The starting design is a 91-residue minibinder that lays its second helix along a bacterial carboxymuconolactone decarboxylase-like domain-containing protein. Every structure and outcome here is a computer prediction, and no binding was measured.

Target: MARLPYITRREDLPPEHRGAWDAISAKRGHVARPFQVLLHSPPLATRVASIGEYARFITGALDGVTRELAILATTRYWRAQYPFTHHVHLARLAGVREEAIQAIKKGVAPRGLTPVEALPVRFAQSLLRRRQVSDALWQEALQRLGTQGVIDLTVTIGYYTLLSLWMLAVQVELEPDMATELPQR

Starting binder: GLSFLSSSEQKKIYKSILKDLKKRIKRNKRRAKEAKKKLKKLLKQMGKSGKNSTLDLIELEYLMAAFYSYKHQAKYLKKLYKKYKKKKKKA

The predicted pose of the binder on its target:
């Protein structure tokens, strides 16, 4: 049970705040539970949503496979069941290999990943576990992804850290029709 | 840079990069069209049923993001193509 009520319908918002629902759903097609609870602060919800929209959809510098691998590594680190489970499905739709998903799910050093797949995972784990990115790793990411790509990779990891911590703090639940993808400790 | 290589070697590498970029631009444009078509079909199905499973909503979110991402990815790759075409000319 989440610590804040889910705002599940546009009509549940005061009329002056329904624009926030519209802004969040415009490029997502719906308002998912993390934003349903964040909409208790409508100006903040739209700003948080717009960061994700910009990094995910607008720049185009980070392909979908690379993006989803970074997200899976980040949400796995935080053990945030909701975003991890949702992004297992989004990763499959984006074309991430099942072997790569399983490797991240296990939570150890990435085994059996191609160098292209490993880069976003290593980058996320370095930032989250070591609180730094070595000069060598930074240059590898910059060379492979370009300036905008390495910015988007870094911001994506930070963004899903923000969302993971939010969802953990509020205790956002998986929808009843969803099976967990993170194994229990 | 590639300045440590001969002009001929540099041009060969840039040709390979440009060929790859051209393929990726074309692929991203095609995938954007495919995502848009699938999105329209999914929205029609969801409107008819009146019931939206979480997996349907995840697919909806994916198709929305995919359309915009492929479209913007093609634009980004076009910028890289112009950059490398200029580098090849100067080599």
């Amino acid at each position: 049970m989440a610590r804040l009520p889910y705002i599940t319908r546009r009509e549940d918002l005061p009329p002056e705040h329904r624009g926030a629902w519209d802004a969040i759903s415009a490029k997502r097609g719906h308002v998912a539970r993390p934003f349903q609870v964040l909409l208790h602060s409508p100006p903040l919800a739209t700003r948080v949503a717009s960061i994700g929209e910009y990094a995910r959809f607008i720049t185009g510098a980070l392909d979908g496979v690379t993006r989803e691998l970074a997200i899976l590594a980040t949400t796995r680190y935080w053990r945030a069941q909701y975003p991890f489970t949702h992004h297992v499905h989004l990763a499959r739709l984006a074309g991430v290999r099942e072997e790569a998903i399983q490797a991240i799910k296990k939570g150890v050093a990435p085994r059996g990943l191609t160098p292209v797949e490993a880069l976003p995972v290593r980058f996320a784990q370095s930032l989250l576990r070591r609180r730094q990115v070595s000069d060598a790793l930074w240059q590898e990411a910059l060379q492979r992804l370009g300036t905008q790509g390495v910015i988007d990779l870094t911001v994506t990891i930070g963004y899903y850290t923000l969302l993971s911590l939010w969802m953990l703090a509020v205790q956002v639940e998986l929808e009843p029709d969803m099976a967990t993808e993170l194994p229990q400790r | 840079g590639l300045s440590f290589l001969s002009s001929s070697e540099q041009k060969k590498i840039y040709k390979s990069i440009l060929k790859d970029l051209k393929k990726r631009i074309k692929r991203n444009k095609r995938r954007a069209k495919e995502a848009k078509k699938k999105l329209k079909k999914l929205l029609k199905q969801m409107g008819k049923s009146g019931k939206n499973s979480t997996l349907d909503l995840i697919e909806l979110e994916y198709l929305m993001a995919a359309f915009y991402s492929y479209k913007h990815q093609a634009k980004y790759l076009k910028k890289l193509y112009k950059k490398y075409k200029k580098k090849k000319k100067k080599a």

At one end of the interface, binder Thr54, Leu55 and Ile58 gather around target Met178. In the middle, binder Glu61 pairs with target Arg56, and at the far end the helix meets the target's Phe57–Asp63 loop. Changes are always in the binder, and the residues they touch belong to the target.

What comes of Y62V+M64N+Q73N? Tyr62 touches Leu93 and Ala94 and hydrogen-bonds to the Leu93 backbone, Met64 meets Lys27 and Arg28, and Gln73 meets Gly60 and Asp63. The predicted loss is large. Val62 keeps only Leu93, Asn64 only Lys27, and Asn73 has no steady partner, so the shorter side chains probably lack reach.

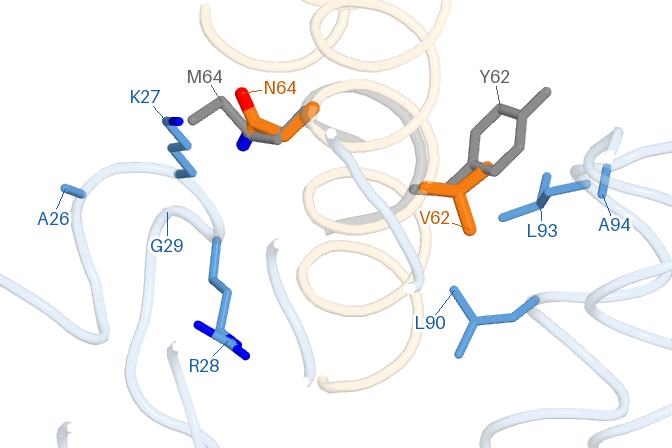
M64N and Y62V near target Lys27 and Leu93, with old side chains gray, new ones orange and target residues blue. The close-ups each come from a single predicted structure, whose polar contacts are dashed; the description keeps to bonds found in a majority of the models.

How does L60F+M64F+Y76D fare? Leu60 rests on Gly29 and Met64 on Lys27 and Arg28, while Tyr76 covers Gly60 and Ala61 and bonds to the Leu145 backbone. The prediction hardly moves, and the starting design stays. Phe60 picks up Arg28 as Phe64 releases it, perhaps an even trade, and Asp76 loses its hold.

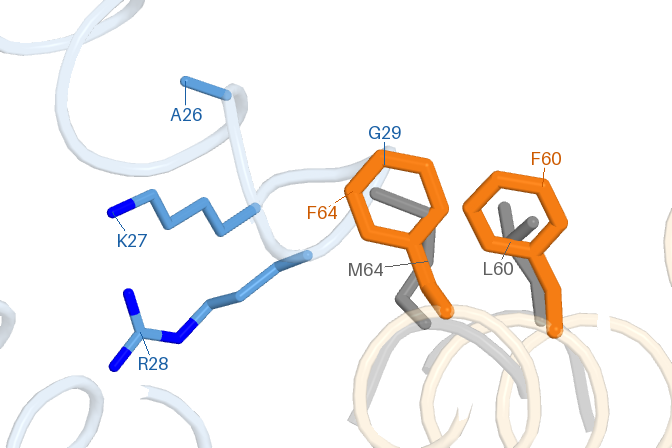
M64F and L60F beside target Lys27, Arg28 and Gly29.

What about L55T+L57A+Y62L+Y76Q? Leu55 lies against His89 and Met178, Leu57 against His30, and the tyrosines sit as before. The modelled interface deteriorates. Ala57 keeps His30, but Thr55 only grazes its partners, Leu62 lacks the backbone bond and Gln76 disengages. Thinner packing at several sites may be responsible.

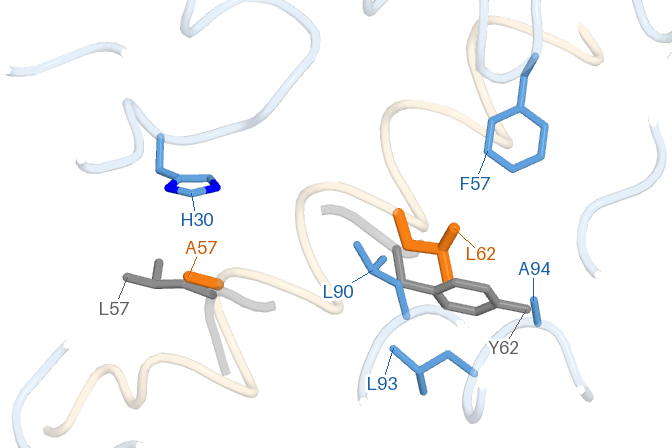
Y62L and L57A with target His30, Leu90 and Leu93.

What does T54W+Y62V+Y68V do? Thr54 touches Glu175 and Met178 and hydrogen-bonds to Asp177, Tyr62 holds Leu93, and Tyr68 leans on Phe57. This variant is far less likely to bind, by the model. It cannot be placed reliably on the target, so no contacts explain the result.

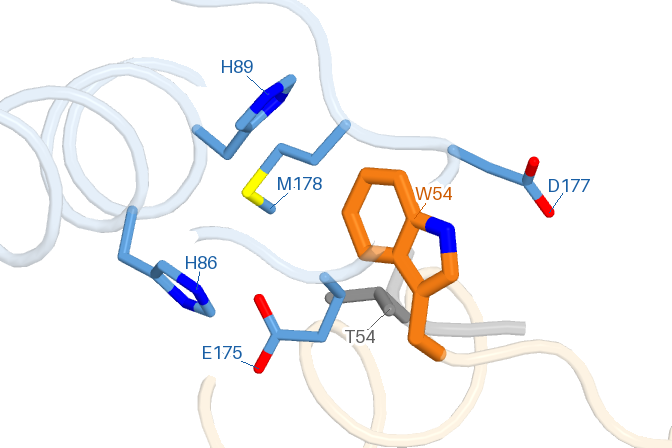
T54W with target Glu175, Asp177 and Met178.

Where does I58L+E61N+M64F+A65I lead? Binder Ile58 sits among His86, His89, Leu90 and Met178, Glu61 bonds to His30 and Arg56, Met64 meets Lys27 and Arg28, and Ala65 touches Phe57. It brings a predicted loss. Phe64 and Ile65 add contacts, but Leu58 misses Met178, and the short, neutral Asn61 gives up both hydrogen bond and salt bridge, which plausibly outweighs the additions.

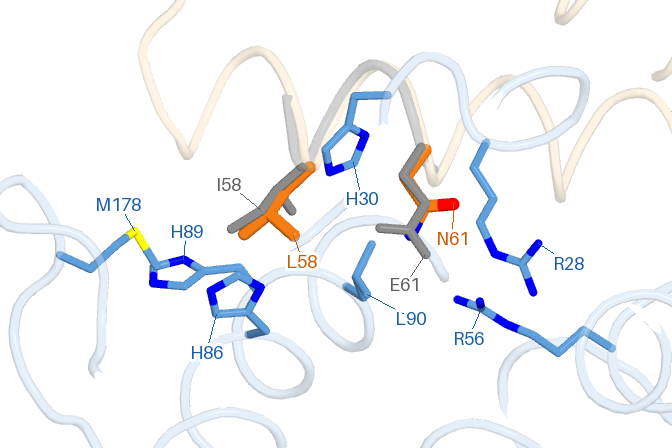
I58L and E61N among target His30, Arg56, His89 and Met178.

What follows from L60K+H72E+Q73R? Leu60 touches Gly29, Gln73 touches Gly60 and Asp63, and His72 lies on target Phe57 and Ile58, bonding to the latter's backbone. The prediction stays about level, and the variant is set aside. Lys60 bonds to the Gly29 backbone and Arg73 to those of Gly60 and Ala61, but Glu72 loses Phe57 and its bond. These effects may cancel.

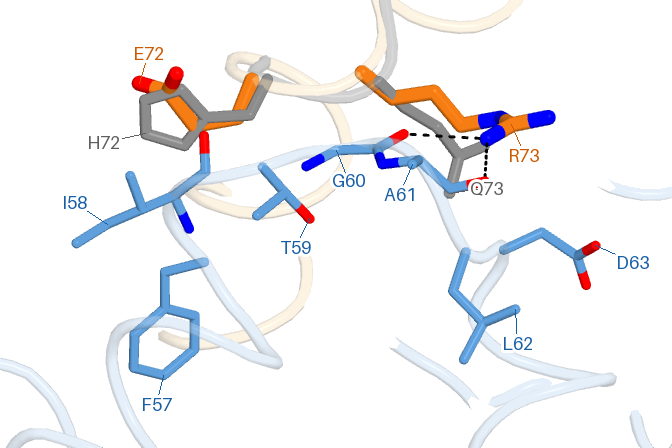
H72E and Q73R along target Phe57 to Asp63.

And S69G+H72N+Q73R? Ser69 only brushes Arg56, Phe57 and Arg67, while His72 and Gln73 hold the loop as just described. The modelled interface improves, and this becomes the working design. Asn72 bonds to the backbone of target Phe57 and Ile58, and Arg73 again to Gly60 and Ala61. Unlike glutamate, asparagine can donate hydrogen bonds to exposed carbonyls, which may explain the difference, though Gly69, just grazing Phe57, could contribute.

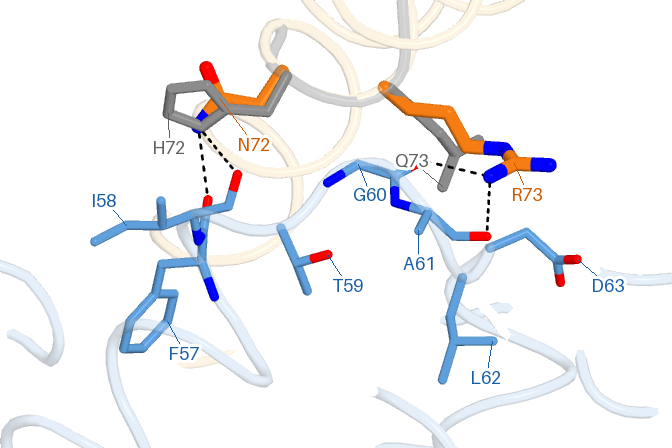
H72N and Q73R with target Phe57, Ile58, Gly60 and Ala61.

How does T54G+L57Q+Y62W+R73N compare? Thr54 nestles by Glu175, Asp177 and Met178, Leu57 touches His30, Tyr62 holds Leu93 and Ala94, and Arg73 bonds to the loop. Binding becomes less likely, by the model. Gln57 keeps His30, but Gly54 retains only its backbone bond to Asp177, Trp62 loses Ala94 and the Leu93 bond, and Asn73 seems too short to replace arginine.

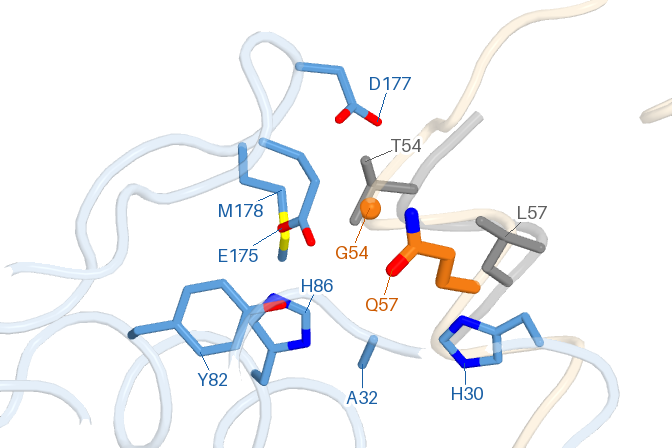
T54G and L57Q near target His30, Asp177 and Met178.

What is the effect of S3E+F4G+I17K+A65V? Ser3, Phe4 and Ile17 have no lasting target contact, and Ala65 touches Phe57. The result is a predicted gain, and all four changes enter the working design. Val65 still meets Phe57, perhaps offering its ring more nonpolar surface, while the other three stay off the target. Binder Glu61 gains Arg28 and Asn72 loses one backbone bond, so the contacts give no clear explanation.

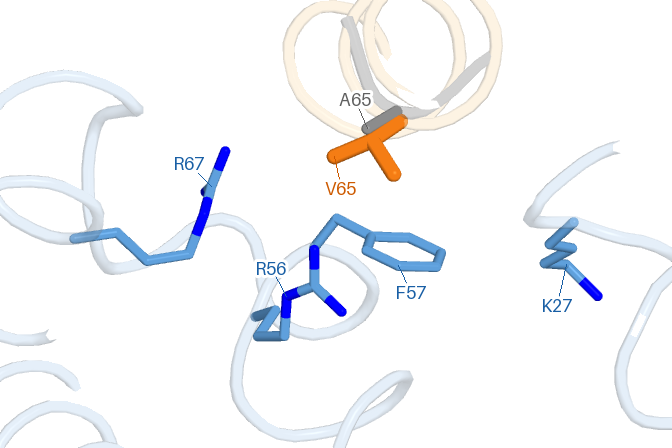
A65V beside target Arg56 and Phe57.

What happens with L57Y+M64Q+Y76H? Leu57 touches His30, Met64 spans Lys27 and Arg28, and Tyr76 now covers Gly60, Ala61 and Gln148. The modelled interface deteriorates. Tyr57 finds no new partner, Gln64 keeps only Lys27 and His76 only Ala61. Binder Arg73 also slips off target Leu62 and Asp63, suggesting a looser hold on the loop.

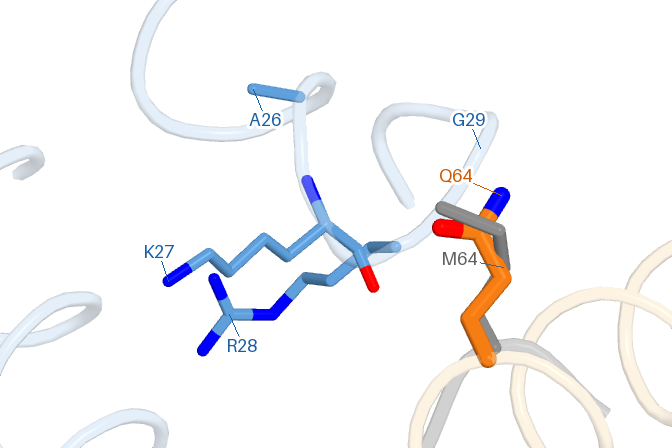
M64Q near target Lys27 and Arg28.

How does T54H+Y68H+N72V turn out? Thr54 bonds to Asp177, Tyr68 touches Lys27 and Phe57, and Asn72 bonds to the Phe57 backbone. A large predicted loss follows. His54 adds His86 and a bond to Glu175, but His68 and Val72 both lose steady contact. The damage probably lies around target Phe57, where valine's side chain cannot supply a hydrogen bond.

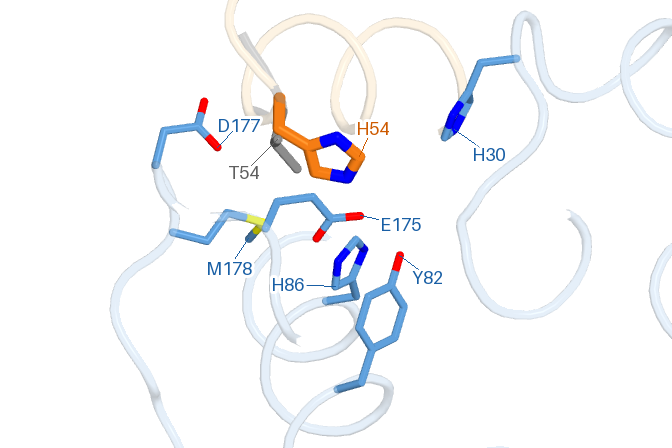
T54H among target His86, Glu175, Asp177 and Met178.

What of E59A+M64Q+G69T? Glu59 skims Leu93, Gly69 skims Phe57, and Met64 lies on Lys27 and Arg28. By the model, this variant is less likely to bind. Gln64 drops Arg28, and although Thr69 bonds to the Arg56 backbone, binder Arg73 loses target Ala61, Leu62 and Asp63 interactions. Added bulk at position 69 may nudge the helix off the loop.

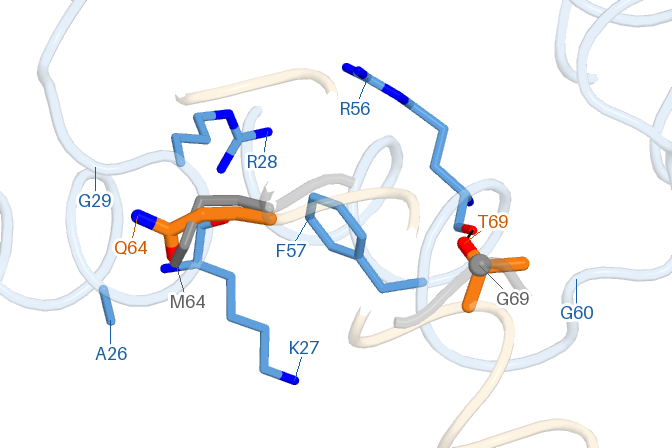
M64Q and G69T with target Lys27, Arg28, Arg56 and Phe57.

Where does Q45Y+K48R+M64N leave things? Gln45 and Lys48, on the first helix, have no steady partners, and Met64 touches Lys27 and Arg28. The prediction is essentially unchanged, and the working design stays. Tyr45 and Arg48 remain uninvolved, and Asn64 keeps only Lys27. This suggests that the first variant's loss owed more to Y62V or Q73N than to M64N.

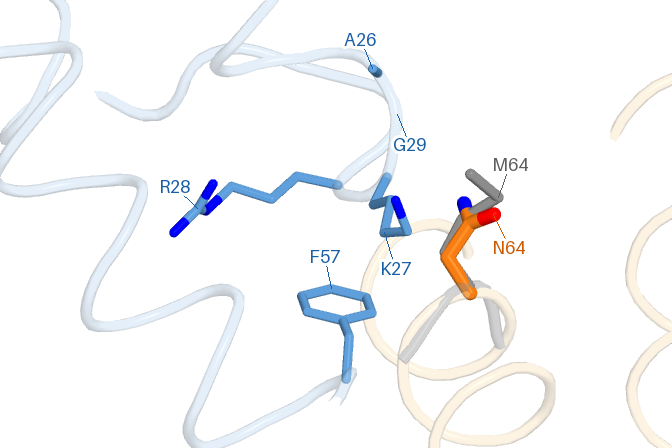
M64N beside target Lys27 and Arg28.

What results from L55I+L57F+Y62D? Leu55 touches His89 and Met178, Leu57 His30, and Tyr62 Leu93 and Ala94. It is a predicted loss. Phe57 of the binder keeps His30, Ile55 loses Met178, and Asp62 touches only Leu90, where a charge probably suits the nonpolar surroundings poorly. Binder Asn72 and Arg73 each lose a backbone bond too.

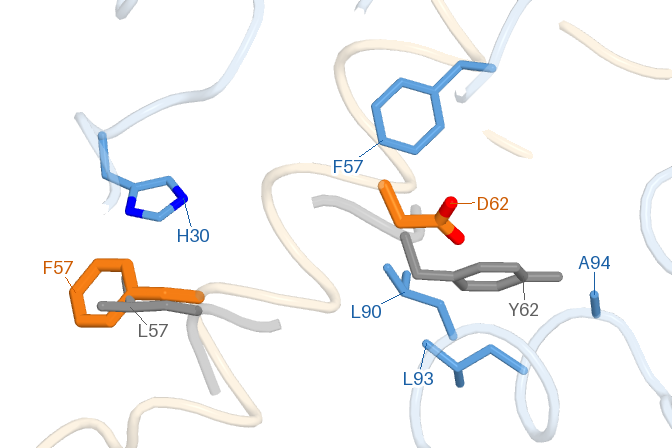
Y62D and L57F near target His30, Leu90 and Leu93.

How does L55Y+E61W+Y68E+Y76Q perform? Leu55 meets His89 and Met178, Glu61 bonds to His30 and Arg56, Tyr68 touches Lys27 and Phe57, and Tyr76 covers Gly60, Ala61 and Gln148. The modelled interface deteriorates. Tyr55 adds a bond to the Ala179 backbone, but Trp61 offers only packing, and Glu68 and Gln76 scarcely reach the target. Losing the salt bridge and two aromatic contacts is a plausible cause.

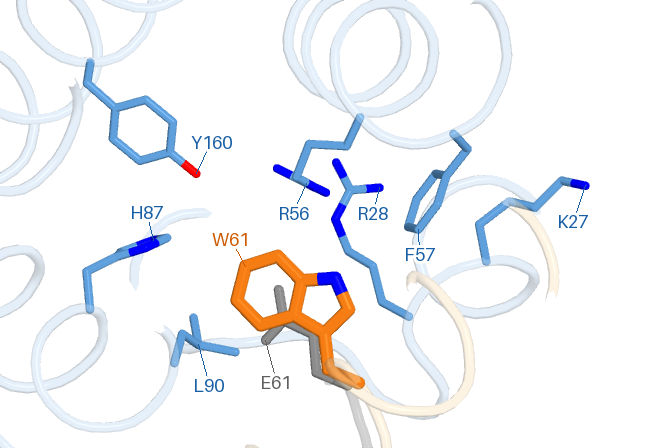
E61W among target Arg28, Arg56 and Leu90.

The best design overall combines S69G+H72N+Q73R with S3E+F4G+I17K+A65V. By the model, it is far more likely to bind than the start, and its interface is confidently predicted.

Final binder: GLEGLSSSEQKKIYKSKLKDLKKRIKRNKRRAKEAKKKLKKLLKQMGKSGKNSTLDLIELEYLMVAFYGYKNRAKYLKKLYKKYKKKKKKA

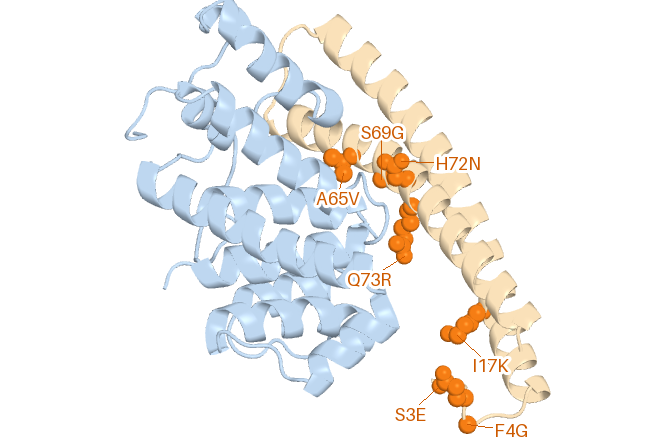
The final complex, with the target pale blue, the binder pale orange and side chains that differ from the start as orange spheres.

The predictions favor hydrogen-bond donors facing the backbone of the target's Phe57–Asp63 loop, supplied by binder Asn72 and the long Arg73. Around target Phe57 they favor a small nonpolar Val65, an aromatic Tyr68 and a minimal Gly69. They also favor keeping binder Glu61 for target His30 and Arg56, Tyr62 for Leu93 and Ala94, and Thr54 with the nonpolar Leu55 and Ile58 around target Met178. Binder positions 60 and 64 appear more tolerant.

Because changes always came in groups, these assignments are inferences. The patterns to avoid are replacing Tyr62 or Tyr68, removing the charge at 61, shortening the side chain at 73 and putting a nonpolar one at 72, each of which accompanies a predicted loss wherever it appears.